# Shaping a minibinder against a CDC48 N-terminal subdomain protein

A tryptophan, large and flat, sat in a loop beside a strand rich in valine and isoleucine. That was our site, on a CDC48 N-terminal subdomain domain-containing protein. Every structure and binding outcome here was computed, and none was measured.

Our target was: MEIRVGKISEHDTGKGIARLDVQTMSELGLHVNDVLLIESRYGRTGVLLKEPHPYKMKRLLIDDVTRRNAKIDLGENVEIERAEKVVANRAIVAADKWFPIVFKDGFVDDWRQPVLPDALHGHVVCPGDLVEYPLVVIKNSEIWHSLCLIKITEVQPNSQPVLITKDTEIDVITKHTIF

Our starting minibinder was: MVKPEELTIEQLKEAIKALKKLREEYKNKKYRAPFGIIFFFKDGTFLNVYTAEETKNPEKFFEKKIKELEKILKEKQ

The binder paired its first strand, backbone to backbone, with the target strand carrying Val136 and Ile138, and laid its first helix against that same pair and Ile143 and His145. All changes were to the binder, and residues numbered above 100 belonged to the target.

## Leu22 to Arg, Arg32 to Gln, Ile38 to His, Lys42 to Ser

In terms of binding the target, this step presumably made the binder far inferior to the running best, our starting design. No reliable complex emerged, so we had only the old contacts to read. Leu22 had rested on Val136 and Ile143, Ile38 on Leu135, and Arg32 had formed a salt bridge with Glu132. Putting polar groups in two hydrophobic places may have been costly.

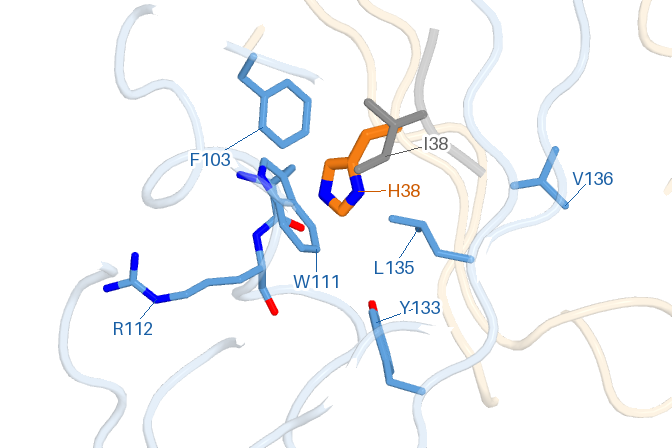
Ile38 to His, laid onto the earlier pose near Trp111, Tyr133 and Leu135, with the old side chain gray, the new one orange and target residues blue. Here and below, any dashes link polar atoms that lie close in one sampled model; the discussion ignores those that don't recur across predictions.

## Glu14 to Asn, Arg32 to Lys, Phe35 to Gly, Phe40 to Leu

This variant was predicted to bind about as well as the running best, which we kept. The pose shifted, position 14 lost its hydrogen bond to Ser141, and Gly35 gave up the ring's packing while keeping the backbone bond to Pro134. Lys32 preserved the salt bridge, and Leu40 still met Val137 and Lys139. Apparently neither phenylalanine ring was indispensable.

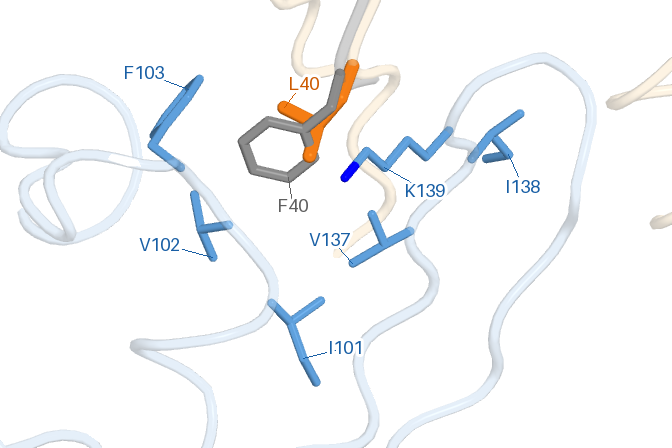
Phe40 to Leu, beside target Val137, Ile138 and Lys139.

## Phe35 to Tyr, Gly36 to Pro

Against the target, this pair made for a worse predicted binder. In a shifted pose, Tyr35 left Ala119 and Tyr133 and lost the backbone bond to Pro134. Pro36 reached Val115 and Tyr133, but proline's rigid backbone may have suited the start of the strand poorly.

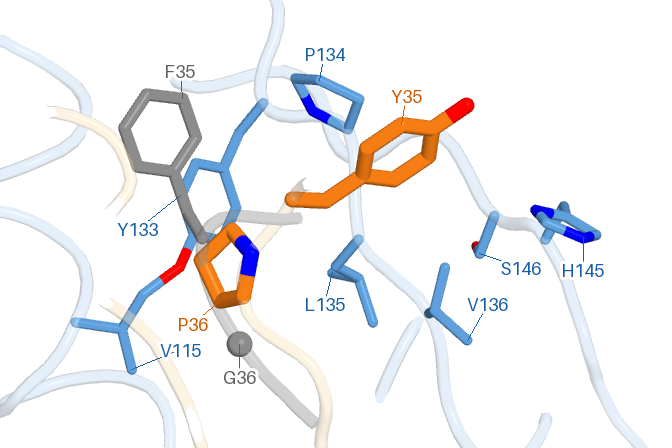
Phe35 to Tyr and Gly36 to Pro, near target Tyr133, Pro134 and Val136.

## Phe35 to His, Gly36 to Ala

For binding, these changes presumably made the design superior to the running best, and we carried both forward. His35 kept the phenylalanine's contacts with Ala119, Tyr133 and Pro134. Ala36 set a methyl group against Tyr133 while holding the backbone bond to Val136. The pose shifted, bringing Phe40 onto Trp111 and Asn48 onto Val115. That closer fit may explain the gain, though neither change was tested alone.

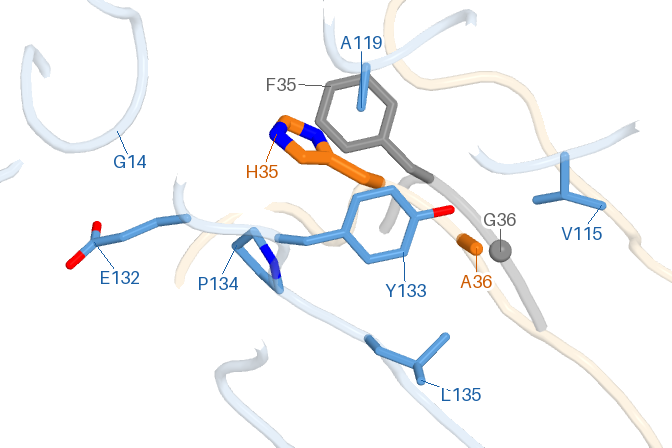
Phe35 to His and Gly36 to Ala, near target Ala119, Tyr133 and Pro134.

## His35 to Tyr, Ile38 to Tyr

This variant was a weaker predicted binder than the running best. Tyr35 kept the histidine's contacts, but in mid-strand Tyr38 traded Trp111 and Val115 for Ile101. The binder moved, Phe40 and Phe46 came off Trp111, and Ala36 left Tyr133. Perhaps the ring was too bulky for isoleucine's place.

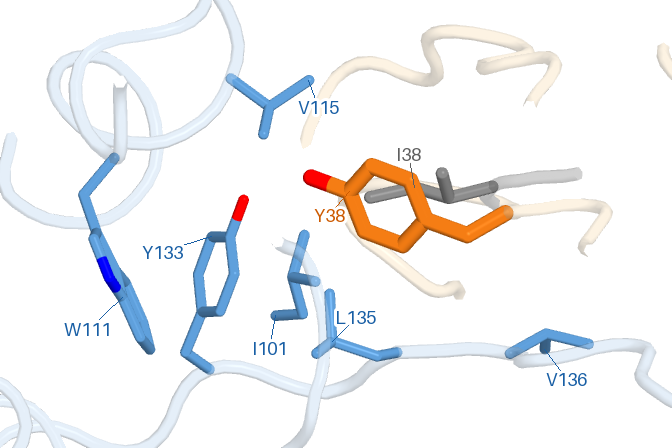
Ile38 to Tyr, among target Ile101, Trp111, Val115 and Leu135.

## Arg32 to Gln, Phe46 to Tyr

Together these made for a worse binder in the prediction. Tyr46, on the second strand, stayed on Trp111 and added Phe107. In the loop, neutral Gln32 lay against Pro134 but lost target Thr13 and the salt bridge to Glu132, which seemed the likelier cost.

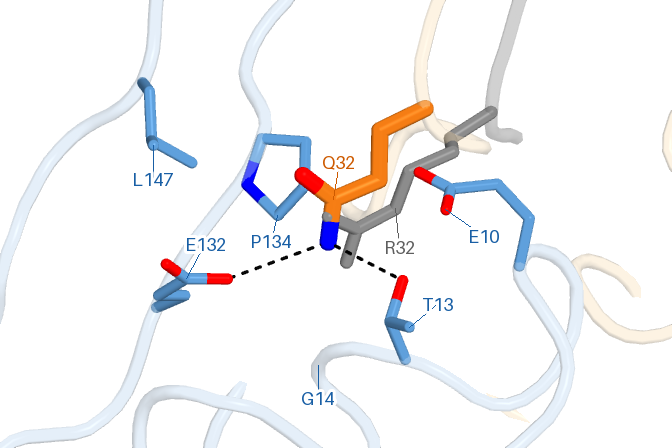
Arg32 to Gln, near target Thr13, Glu132 and Pro134.

## Leu22 to Ala, Ile37 to Val, Phe46 to Leu, Thr51 to Tyr

These changes presumably left the binder inferior to the running best at binding the target. Ala22 lost Val136 and only grazed Ile143, while Leu46 lost Trp111. Val37 added Ile138, and position 51 stayed clear of the target. Trimming two hydrophobic side chains probably left too little surface buried.

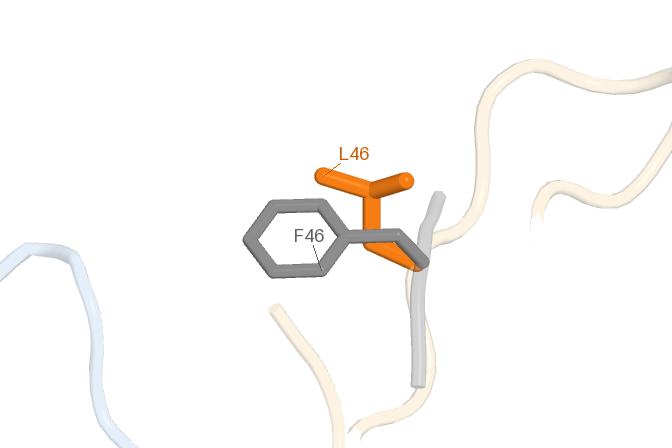
Phe46 to Leu, with the old binder laid onto the new pose and no target residue close enough to draw.

## Glu14 to Thr, Tyr26 to Phe

This variant was expected to be about as effective a binder as the running best, which stayed in place. Both changes sat on the first helix. Position 14 just brushed Ser141 before and after, and Phe26 leaned on His145 as tyrosine had, suggesting that the hydroxyl added little.

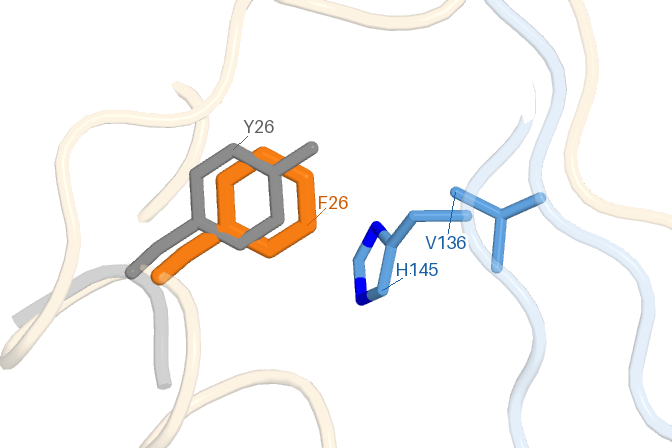
Tyr26 to Phe, near target Val136 and His145.

## Leu22 to Phe, Tyr31 to Pro

Against the target, this step made for a far worse predicted binder. Phe22 actually touched more, adding Ile138 and His145, while Pro31 lost the tyrosine's hold on His145. Crowding under the helix or the altered loop could have been responsible.

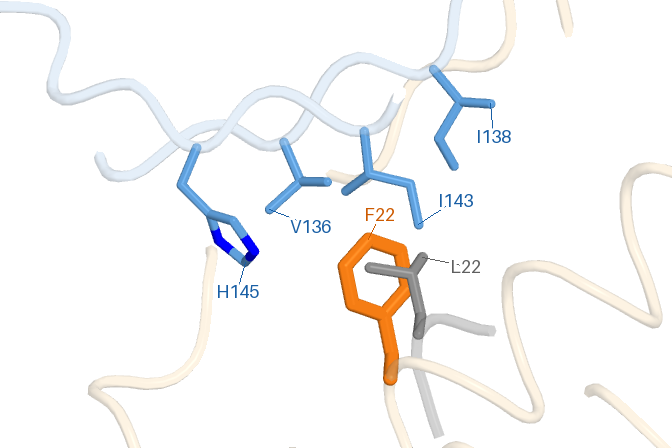
Leu22 to Phe, facing target Val136, Ile138, Ile143 and His145.

## Leu22 to Gln, Asn48 to Ile

In modelled binding, this pair left the design far inferior to the running best. Ile48 met Val115 as asparagine had. Gln22 kept Ile143 but lost Val136, and a polar amide was probably a poor match for that greasy patch.

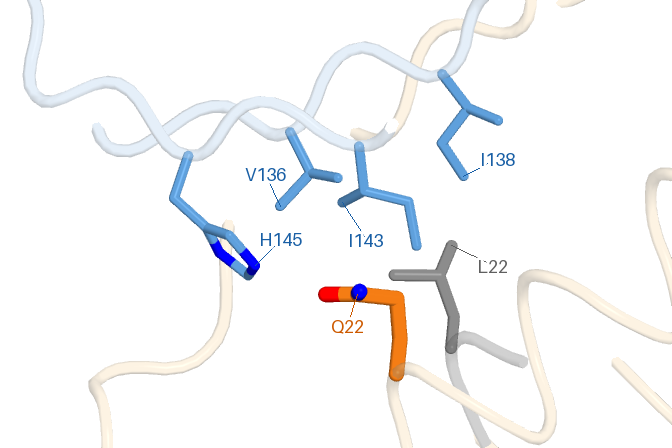
Leu22 to Gln, near target Val136 and Ile143.

## Met1 to Arg, Leu22 to Phe, Tyr31 to Phe, Pro34 to Glu

This variant was predicted to bind far more weakly than the running best. The model could not place it with confidence. Phe22 now featured in a second steep drop, but Pro34, which had rested on Val136, had also become charged, so the cause stayed open.

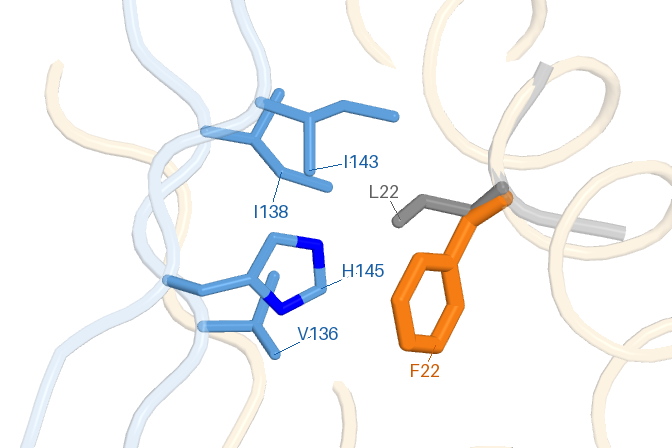
Leu22 to Phe, with target Val136, Ile138, Ile143 and His145.

## Ala18 to Leu, Arg32 to His

These made for a worse computed binder. On the helix, Leu18 kept Ile138 and added Ser141. But His32, shorter than arginine and mostly uncharged, held no lasting contact, again pointing to the lost salt bridge with Glu132.

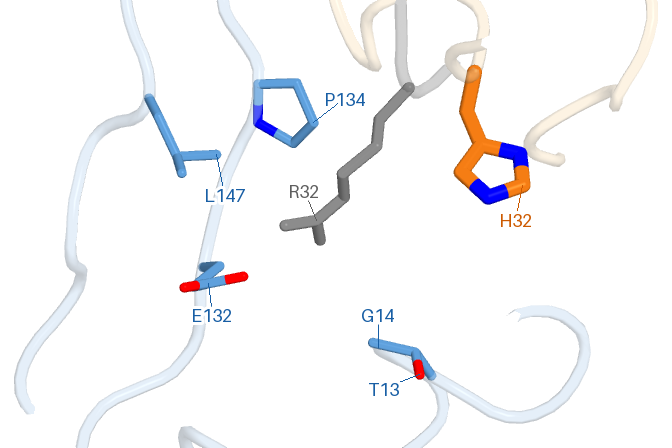
Arg32 to His, near target Thr13, Glu132 and Pro134.

## Ala33 to Glu, Thr45 to Ser

For binding the target, this step presumably made the design superior to the running best, and we kept both changes. Loop position 33 skimmed Pro134 either way, and Ser45, on the second strand, gave up a faint touch on Phe107. The contacts did not explain the gain.

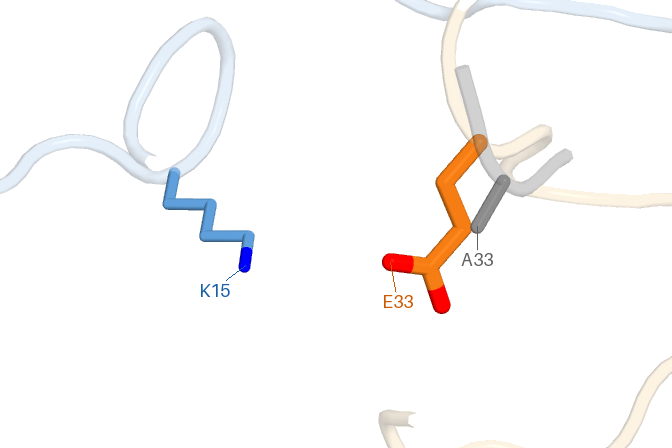
Ala33 to Glu, near target Lys15.

## Glu14 to Arg, Leu22 to Ile

This variant was a weaker predicted binder than the running best. Arg14 lost a marginal contact with Ser141, while Ile22 kept Val136 and Ile143 and added Ile138. The contacts offered no clear reason, though isoleucine generally suits a helix less well than leucine.

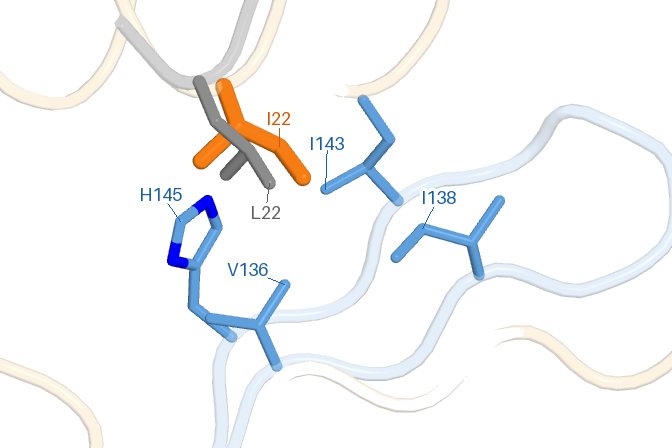
Leu22 to Ile, facing target Val136, Ile138 and Ile143.

## His35 to Asp, Ile37 to Trp

Against the target, this pair made for a far worse predicted binder. Asp35 kept the histidine's partners, and Trp37 still lay on Val136. A negative charge near Glu132 or excess bulk on the strand might have hurt, but the contacts could not settle it.

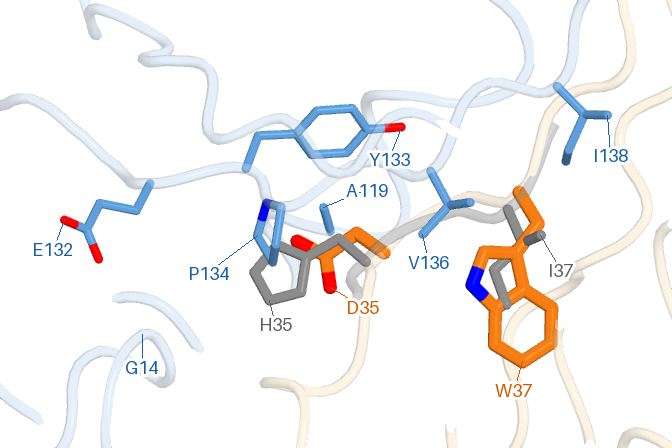
His35 to Asp and Ile37 to Trp, near target Glu132, Tyr133, Pro134 and Val136.

## Phe39 to Ile, Phe40 to Tyr, Thr51 to Ser, Thr55 to Ser

In modelled binding, these changes made the design superior to the running best, and all four were carried forward. Ile39 kept Ile138, and neither serine engaged the target. Tyr40 retained Trp111, Val137 and Lys139, added Val108, and hydrogen-bonded to the backbone of Asp109. Binder Gly44 also gained a backbone bond to Asp109. Fastening that target loop was a plausible reason, although Tyr40 was not tested alone.

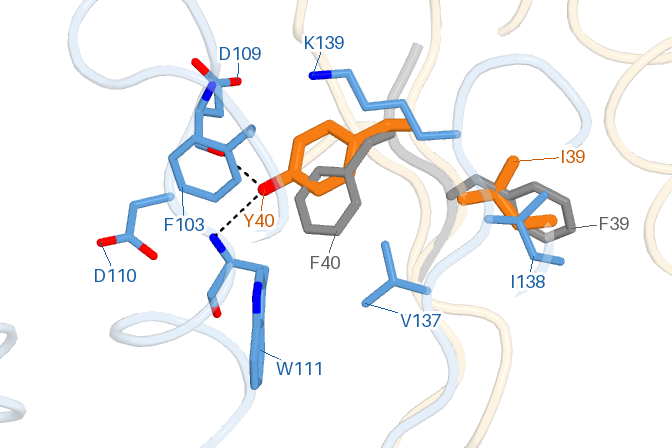
Phe40 to Tyr and Phe39 to Ile, near target Asp109, Trp111 and Ile138.

## Ala18 to Ile, Leu22 to Asn, Arg32 to Lys, Tyr40 to Phe

This variant was expected to bind far more weakly than the running best. Ile18 added Ser141 and Ile143, and Lys32 kept the salt bridge. But polar Asn22 lost Val136, and the bonds from positions 40 and 44 to Asp109 both vanished. Either site could have driven the fall.

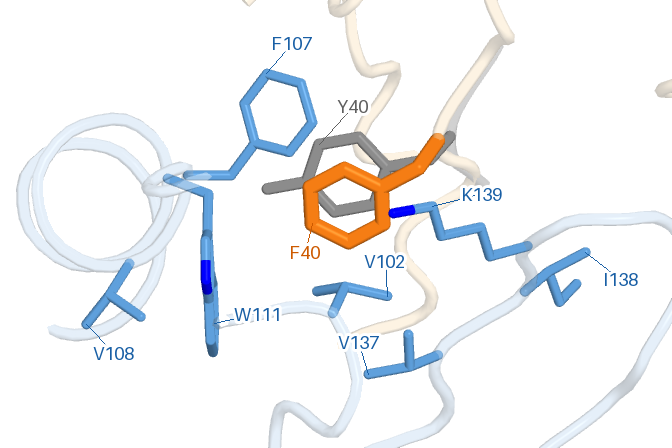
Tyr40 to Phe, near target Phe107, Val108 and Trp111.

## The overall best and what the target wanted

The best design combined His35 and Ala36, Glu33 and Ser45, and Ile39, Tyr40, Ser51 and Ser55. It was predicted to bind far better than the start, with a confidently modelled interface.

Its sequence was: MVKPEELTIEQLKEAIKALKKLREEYKNKKYREPHAIIIYFKDGSFLNVYSAEESKNPEKFFEKKIKELEKILKEKQ

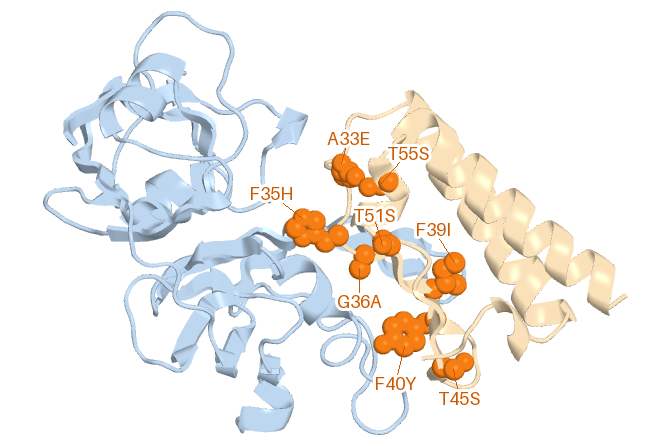
The whole final complex, with the target pale blue, the binder pale orange and side chains that differ from the start as orange spheres.

Since changes always came in groups, our lessons were inferences. The predictions favored backbone pairing from binder positions 35, 36, 38 and 40 to target Pro134, Val136 and Ile138, with histidine at 35, a small alanine at 36 and isoleucines at 37 to 39. Around Trp111 they favored a ring at 46 and a tyrosine at 40, able to bond to Asp109. They also favored leucine at 22 over Val136 and Ile143, rings at 26 and 31 against His145, and a long, positive side chain at 32 for Glu132.

What they disfavored was any tested replacement of Leu22, loss of the charge at 32, proline at 31 or 36, tyrosine or aspartate at 35, and large rings at 37 or 38.